# Nanobody edits against a heavy-metal-associated domain-containing protein

The target is a heavy-metal-associated domain-containing protein from Verrucomicrobiota.

Target sequence: MMIEIEVYAPGLRAESRLLELRGQMDLIPQVRYKVDTHHELVYFELDEPTEVSMKDVMEVFTNIGLQPRLVGQVPEELV

Starting nanobody, numbered sequentially along the chain: QVQLQESGGGLVQAGGSLRLSCAASGNILSFIAMGWYRQAPGKEREFVAAISRRGSTNYADSVKGRFTISRDNAKNTVYLQMNSLKPEDTAVYYCASPIPNYWGQGTQVTVSS

A model of the two together, with the target as the first chain:
């Protein structure tokens, strides 16, 4: 089962933040992602939520100093 | 506090091999993935290889076919087998976990021509 997550991360368009994001995601080979730099959005595909959770994905952004927000179908525990 | 400890670095001739180890003080099954970065003097840190909890791998293009990442869950250790080494592989190699976010102290690999 695949789950798609869209994350808005203000500040992501800065080159240094993009490099930090890619560095983090390179270490997580089980997750596919695409960056929309102009809108500062990242789209994730999670094959099995029990291996990599939505909260794990959000932690990638806090690790690089950004404050992410889920877009679209947001679980109630995430605003 | 989890600690990551690298070992196995050293000096080797071009064309040679080294095997790096990264031992974790905690259970590596609690990490979603582990991997390696490297940093050469005066250069930015670059991704080398990663392995997920379930064994999926990712490699930088510059090392594909020469390096192999593996894990031994019973020993809480991740390995990087480096074959056909080149002088441009010279760097400090760091073991890392993205989630939770931990880094090792690094181990020097020097490849002489």
């Amino acid at each position: 089962m695949m789950i798609e997550i869209e994350v808005y991360a203000p500040g992501l368009r800065a080159e240094s933040r993009l490099l930090e994001l890619r560095g983090q995601m390179d270490l997580i080979p089980q997750v596919r992602y695409k960056v929309d730099t102009h809108h500062e959005l990242v789209y994730f595909e999670l094959d099995e939520p029990t291996e990599v959770s939505m909260k794990d994905v959000m932690e990638v952004f806090t690790n690089i100093g950004l404050q992410p927000r889920l877009v679209g179908q947001v679980p109630e525990e995430l605003v | 506090q989890v600690q990551l400890q690298e070992s196995g670095g050293g000096l080797v001739q071009a064309g040679g091999s080294l095997r790096l180890s990264c031992a974790a003080s905690g259970n590596i099954l609690s990490f979603i993935a582990m991997g390696w970065y490297r940093q050469a003097p005066g250069k930015e840190r670059e991704f080398v290889a990663a392995i997920s909890r379930r064994g999926s791998t990712n490699y930088a293009d510059s090392v594909k076919g020469r390096f192999t990442i593996s894990r031994d869950n019973a020993k809480n250790t991740v390995y990087l087998q480096m074959n056909s080494l080149k002088p441009e592989d010279t760097a400090v190699y760091y073991c890392a976990s993205p989630i939770p976010n931990y880094w090792g102290q690094g181990t020097q690999v020097t490849v002489s021509s």

Every structure and outcome here reflects a computed prediction of the interface, not a laboratory measurement.

## 1. P to E at position 100

According to the structural model, P to E at position 100 greatly decreases binding to the target. Binder P100, in CDR3, only grazes target E59, and the mutant has no reliable placement on the target. Glutamate would bring a negative charge close to another one. Proline also restricts the backbone, so removing it may loosen the loop.

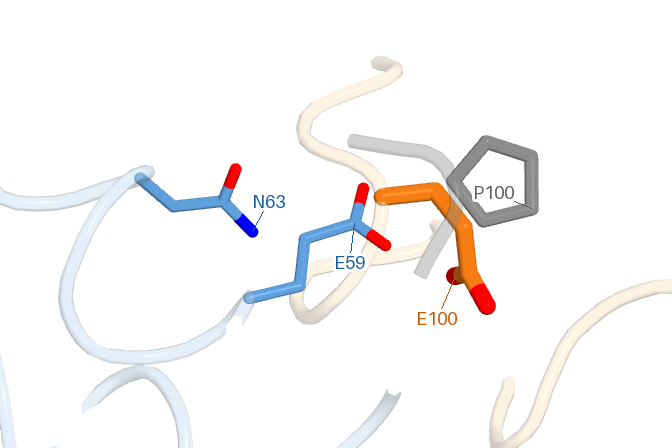
P to E at position 100, overlaid on the parent's pose near target E59 and N63, with the old side chain gray, the new one orange and target residues blue. The close-ups each come from a single predicted structure, whose polar contacts are dashed; some don't hold up in repeat predictions, and the text doesn't count them.

## 2. R to F at position 54

With R to F at position 54, the predicted association with the target seems to hold. Binder R54, in CDR2, forms salt bridges with target loop residues E48 and E51 and rests against E51. Phenylalanine keeps only the packing on E51. The salt bridges may add little, or the ring may make up for them. The parent sequence keeps R54.

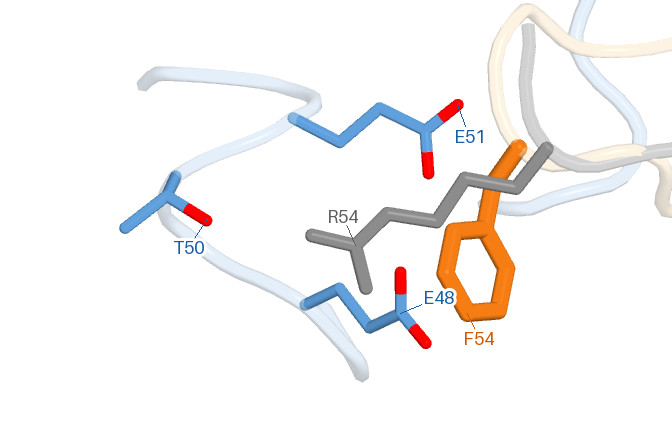
R to F at position 54, with target E48, T50 and E51.

## 3. N to R at position 101

Predicted binding to the target after N to R at position 101: improved. Binder N101, in CDR3, packs only against target N63. Arginine keeps that contact and adds a hydrogen bond to the N63 backbone, packing against target Q24 and a salt bridge with target E20. Its length and positive charge appear to suit a site spanning two helical stretches. This mutant becomes the parent sequence.

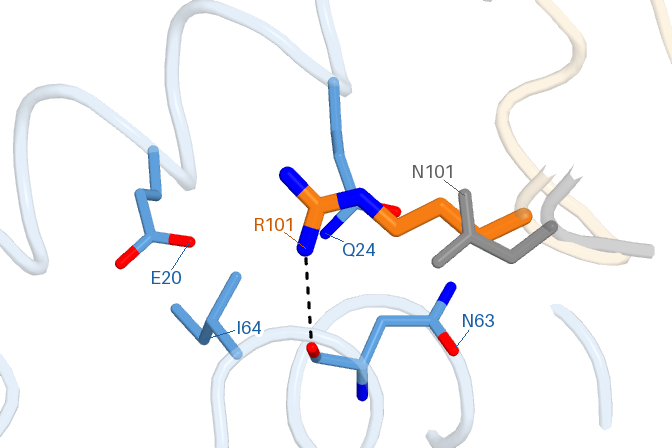
N to R at position 101, with target E20, Q24, N63 and I64.

## 4. G to K at position 35

According to the structural model, G to K at position 35 sharply decreases binding to the target. Binder G35, in CDR1, makes faint contact with target L27, and the lysine mutant cannot be placed with confidence. Glycine probably leaves room for that leucine, whereas a long, charged side chain would crowd a nonpolar spot.

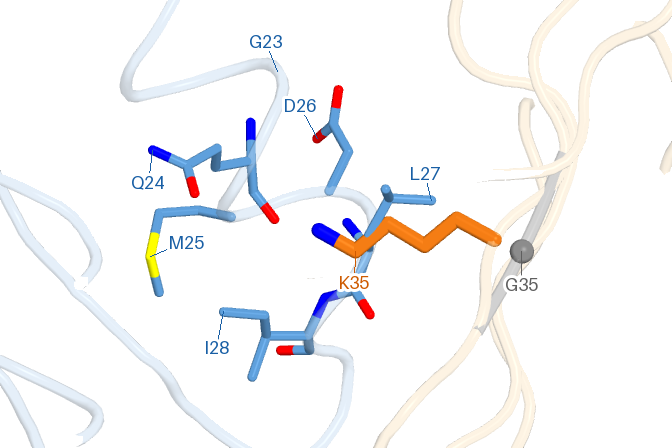
G to K at position 35, overlaid on the parent's pose beside target G23 through I28.

## 5. I to N at position 32

With I to N at position 32, the modelled association seems to deteriorate severely. Binder I32, in CDR1, packs against target I28, and its backbone hydrogen-bonds to target Q30. The mutant yields no dependable complex. Asparagine could in principle keep the backbone bond, so the likelier cost is the loss of hydrophobic contact between the two isoleucines.

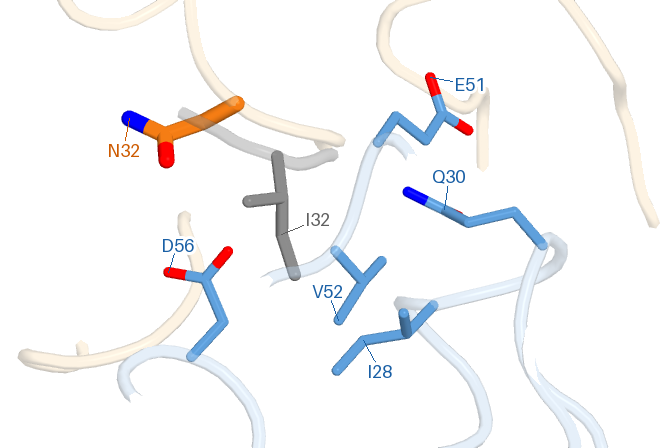
I to N at position 32, overlaid on the parent's pose near target I28, Q30, E51, V52 and D56.

## 6. A to G at position 33

Predicted binding to the target after A to G at position 33: greatly reduced. Binder A33, in CDR1, lightly brushes target L27, I28, P29 and Q30. Without its methyl group, the model finds no convincing arrangement. Such light contacts do not readily explain the drop, though glycine may leave a gap or make the loop too flexible.

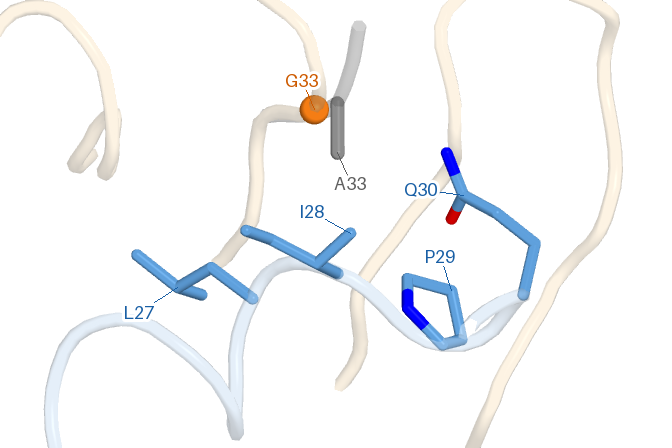
A to G at position 33, with target L27, I28, P29 and Q30.

## 7. R to L at position 101

According to the structural model, R to L at position 101 decreases binding to the target. Leucine still packs against target Q24 and N63, but loses arginine's salt bridge with E20 and its hydrogen bond to the N63 backbone. This suggests that the polar tip of arginine matters and packing alone is not enough.

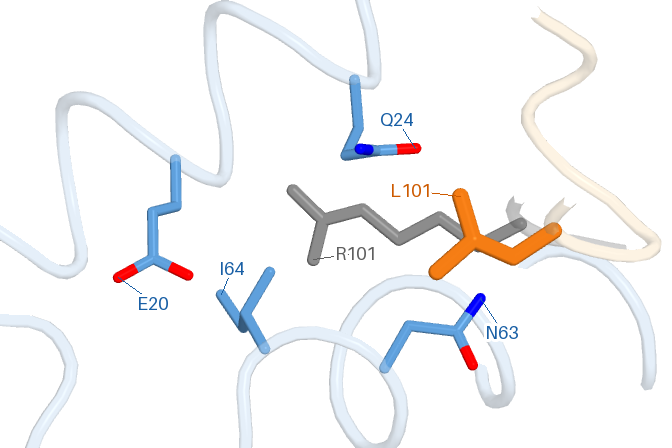
R to L at position 101, with target E20, Q24, N63 and I64.

## 8. S to I at position 52

With S to I at position 52, the predicted association seems to deteriorate greatly. Binder S52, in CDR2, lies against target P29 and Q30, while the mutant has no trustworthy position. Isoleucine is larger and branches close to the backbone, so it may keep CDR2 from settling against this target loop.

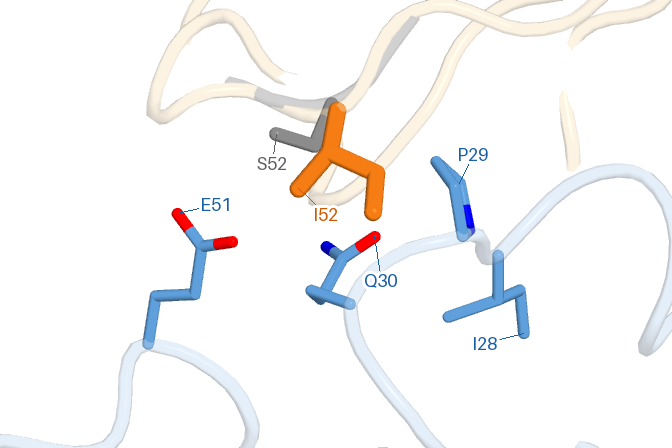
S to I at position 52, overlaid on the parent's pose near target I28, P29, Q30 and E51.

## 9. I to Y at position 32

Modelled binding to the target after I to Y at position 32: much reduced. Binder I32 provides packing against target I28 and a backbone hydrogen bond to Q30, but with tyrosine the complex is left uncertain. The ring may be too large, or its hydroxyl poorly accommodated. Together with the asparagine mutant, this points to a preference for a medium-sized aliphatic side chain.

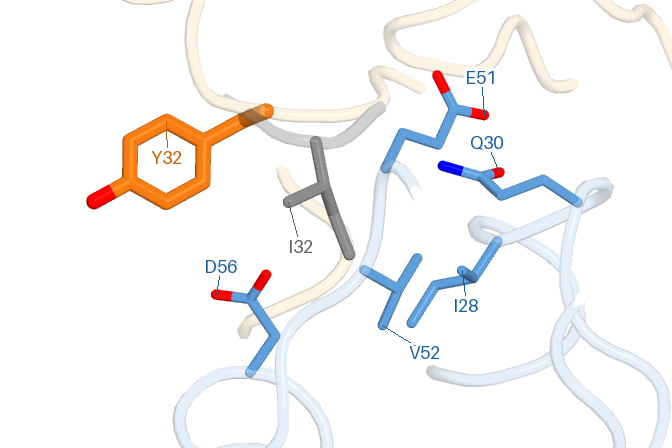
I to Y at position 32, overlaid on the parent's pose near target I28, Q30, E51, V52 and D56.

## 10. P to F at position 100

According to the structural model, P to F at position 100 strongly decreases binding to the target. Proline's slight contact with target E59 gives way to a mutant that the model cannot confidently dock. Since an uncharged ring fares as poorly as glutamate, charge repulsion cannot explain both results. Proline more likely helps shape CDR3, holding binder P98 and I99 against the target.

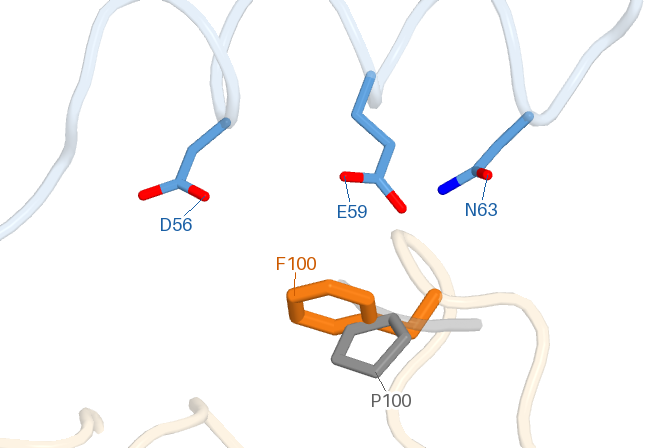
P to F at position 100, overlaid on the parent's pose near target D56, E59 and N63.

## 11. A to Y at position 96

With A to Y at position 96, the computed association seems to deteriorate drastically. Binder A96, at the base of CDR3, only just reaches target L27, and no reliable binding arrangement emerges with tyrosine. Binder Y37, F47, A50 and P98 already surround that leucine in the starting design, so another large ring probably has nowhere to go.

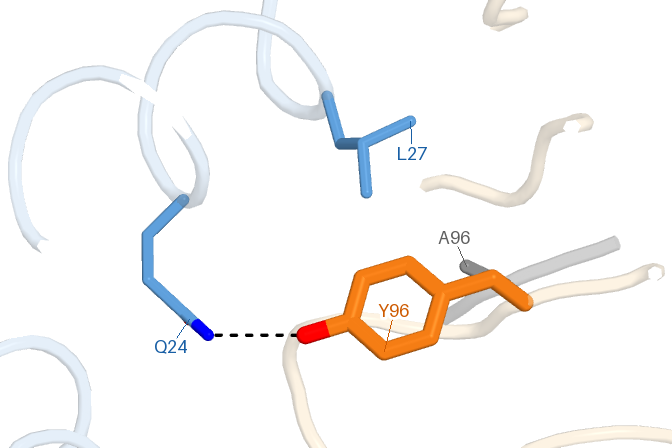
A to Y at position 96, with target Q24 and L27.

## 12. R to A at position 101

Predicted binding to the target after R to A at position 101: reduced. Alanine retains only a glancing contact with target N63. The E20 salt bridge, the Q24 packing and the hydrogen bond to the N63 backbone all disappear, as expected for a short, nonpolar side chain.

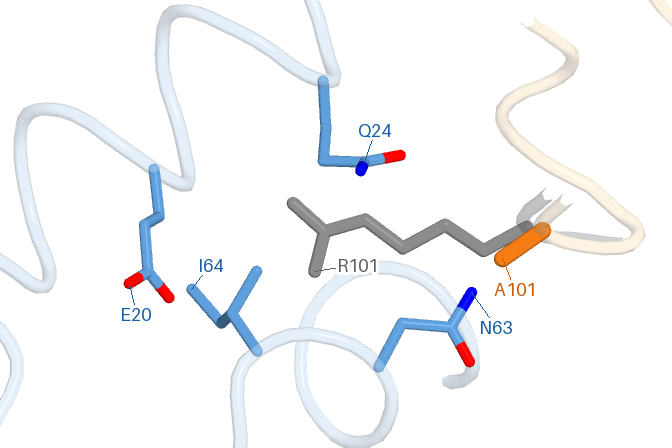
R to A at position 101, with target E20, Q24, N63 and I64.

## 13. A to S at position 33

According to the structural model, A to S at position 33 increases binding to the target. Where alanine merely brushes target L27 through Q30, serine forms a hydrogen bond to the L27 backbone. A hydroxyl adds little bulk and apparently finds a polar partner in a tight space. Binder S52 loses its packing against target P29, but the balance is favorable. The parent sequence now carries S33 and R101.

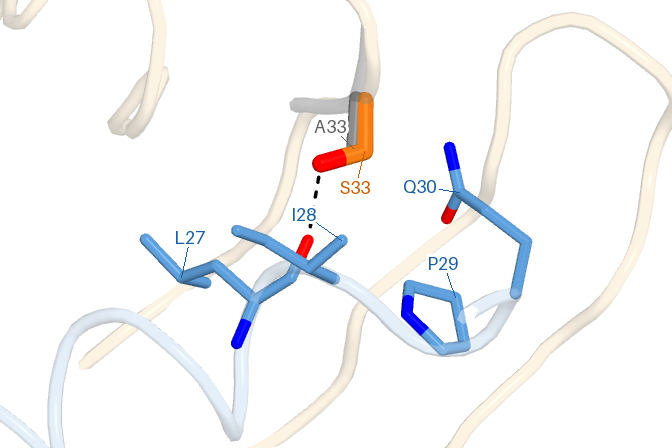
A to S at position 33, with target L27, I28, P29 and Q30.

## 14. S to I at position 33

With S to I at position 33, the modelled association seems to deteriorate sharply. Isoleucine's side chain cannot replace serine's hydrogen bond to the backbone of target L27, and the mutant has no well-defined placement. Alanine lacks that bond too and is tolerated, so excess bulk is the likelier problem. The useful size range looks narrow, with glycine below it and isoleucine above.

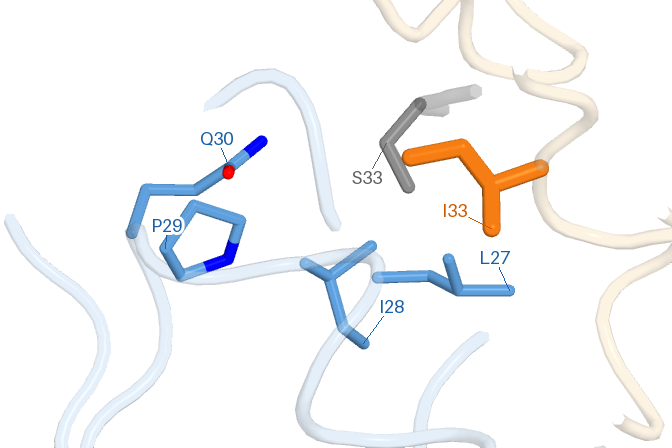
S to I at position 33, with target L27, I28, P29 and Q30.

## 15. I to T at position 99

Predicted binding to the target after I to T at position 99: essentially unchanged. Binder I99, in CDR3, lies along target helix residues D56, E59 and V60. Threonine keeps all three contacts and adds a hydrogen bond to D56, while binder R53 gains one to the backbone of target E51. These bonds may only offset the smaller hydrophobic surface and the cost of displacing water. The parent sequence keeps I99.

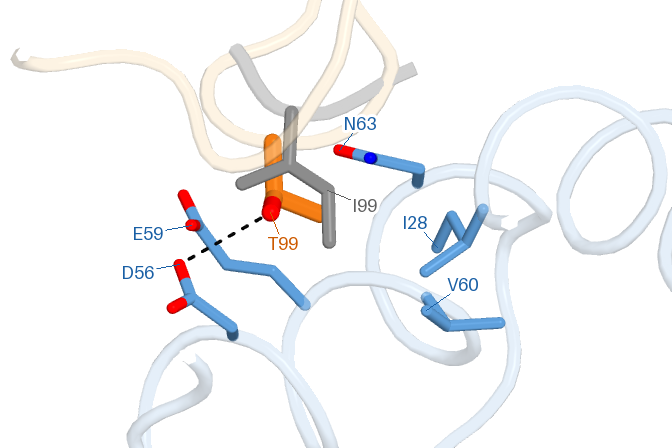
I to T at position 99, with target I28, D56, E59, V60 and N63.

## 16. S to G at position 52

According to the structural model, S to G at position 52 increases binding to the target. Serine packs against target Q30, whereas glycine only skims P29, Q30 and E51. The gains come elsewhere: binder I32 packs against target V52, and binder R53 hydrogen-bonds to the E51 backbone.

Removing the side chain may let neighboring residues settle closer, which fits the poor result with isoleucine here. The R53 bond also appears in mutant 15 without benefit, so it is unlikely to be the whole explanation. G52 joins S33 and R101 in the parent sequence.

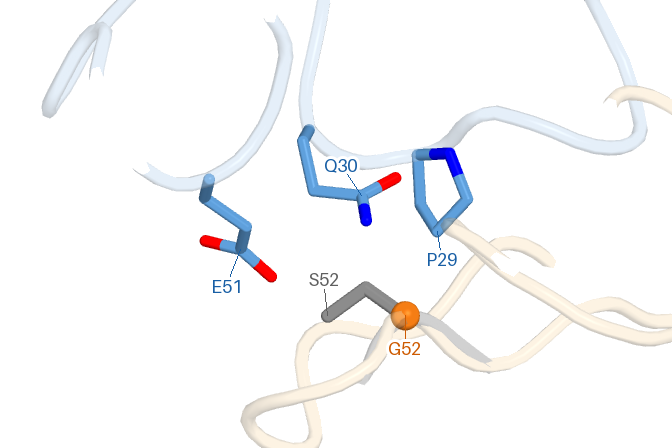
S to G at position 52, with target P29, Q30 and E51.

## 17. R to S at position 101

With R to S at position 101, the predicted association seems to deteriorate. Serine hardly reaches target N63 and loses arginine's contacts with E20 and Q24, along with the bond to the N63 backbone. Polarity alone appears insufficient when the side chain is this short.

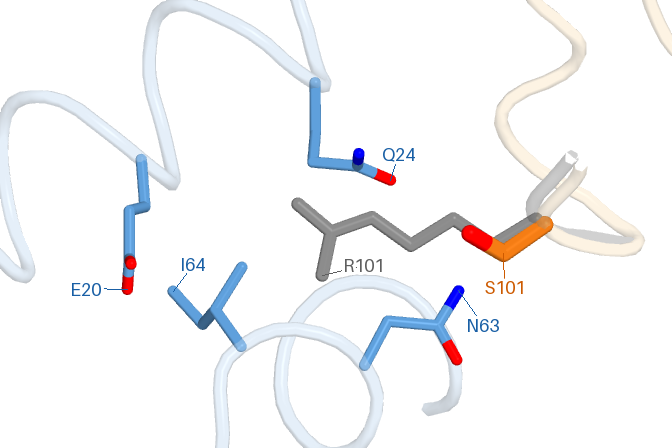
R to S at position 101, with target E20, Q24, N63 and I64.

## 18. R to N at position 101

Computed binding to the target after R to N at position 101: reduced. Restoring the starting residue leaves only packing against target N63, without the salt bridge, the backbone hydrogen bond or the Q24 contact. Binder I99 also loses its packing against target V60. Arginine's advantage therefore persists with S33 and G52 in place.

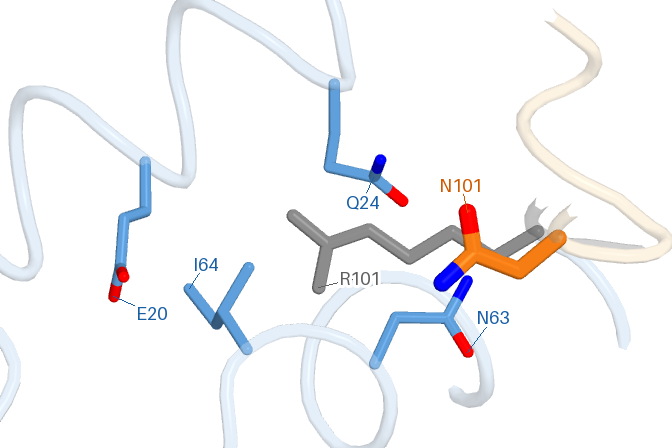
R to N at position 101, with target E20, Q24, N63 and I64.

## The resulting design

The best design is mutant 16, which combines A to S at position 33, S to G at position 52 and N to R at position 101. It is predicted to bind far better than the starting nanobody, and its modelled interface is confident.

Final sequence: QVQLQESGGGLVQAGGSLRLSCAASGNILSFISMGWYRQAPGKEREFVAAIGRRGSTNYADSVKGRFTISRDNAKNTVYLQMNSLKPEDTAVYYCASPIPRYWGQGTQVTVSS

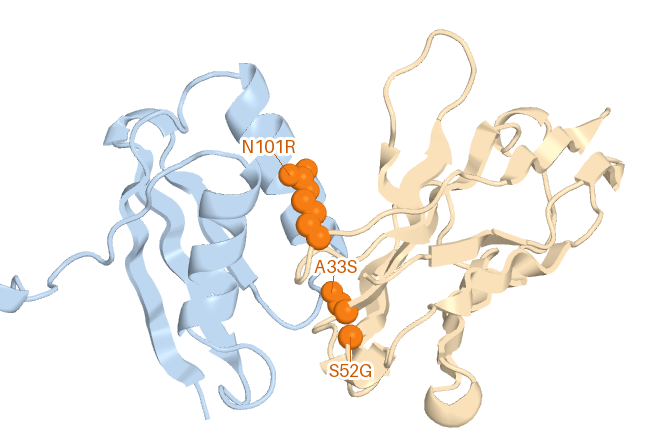
The whole final complex, with the target pale blue, the binder pale orange and the side chains that differ from the start as orange spheres.

## What the target wants from a binder

The predictions favor nonpolar packing around target L27 and I28. Binder Y37, F47, A50 and P98 contact L27, while I32 and P98 contact I28. Y37 and N58 also hydrogen-bond to the backbones of target G23 and D26, respectively. Of these binder positions only 32 is tested, and it prefers isoleucine to asparagine or tyrosine.

Close to target L27 through Q30, the predictions favor small side chains: serine at binder position 33 for its hydrogen bond to the L27 backbone, glycine at 35 and 52, and alanine at 96. Bulky replacements are best avoided at all four, as is glycine at 33. Proline is favored at 100, probably for loop shape.

At binder position 101, the predictions favor arginine, which is long enough to bridge target E20 and N63 and has a charged, hydrogen-bonding tip. Shorter or uncharged replacements all fall behind. Position 54 tolerates phenylalanine and position 99 tolerates threonine, so an extra salt bridge or hydrogen bond does not always improve predicted binding.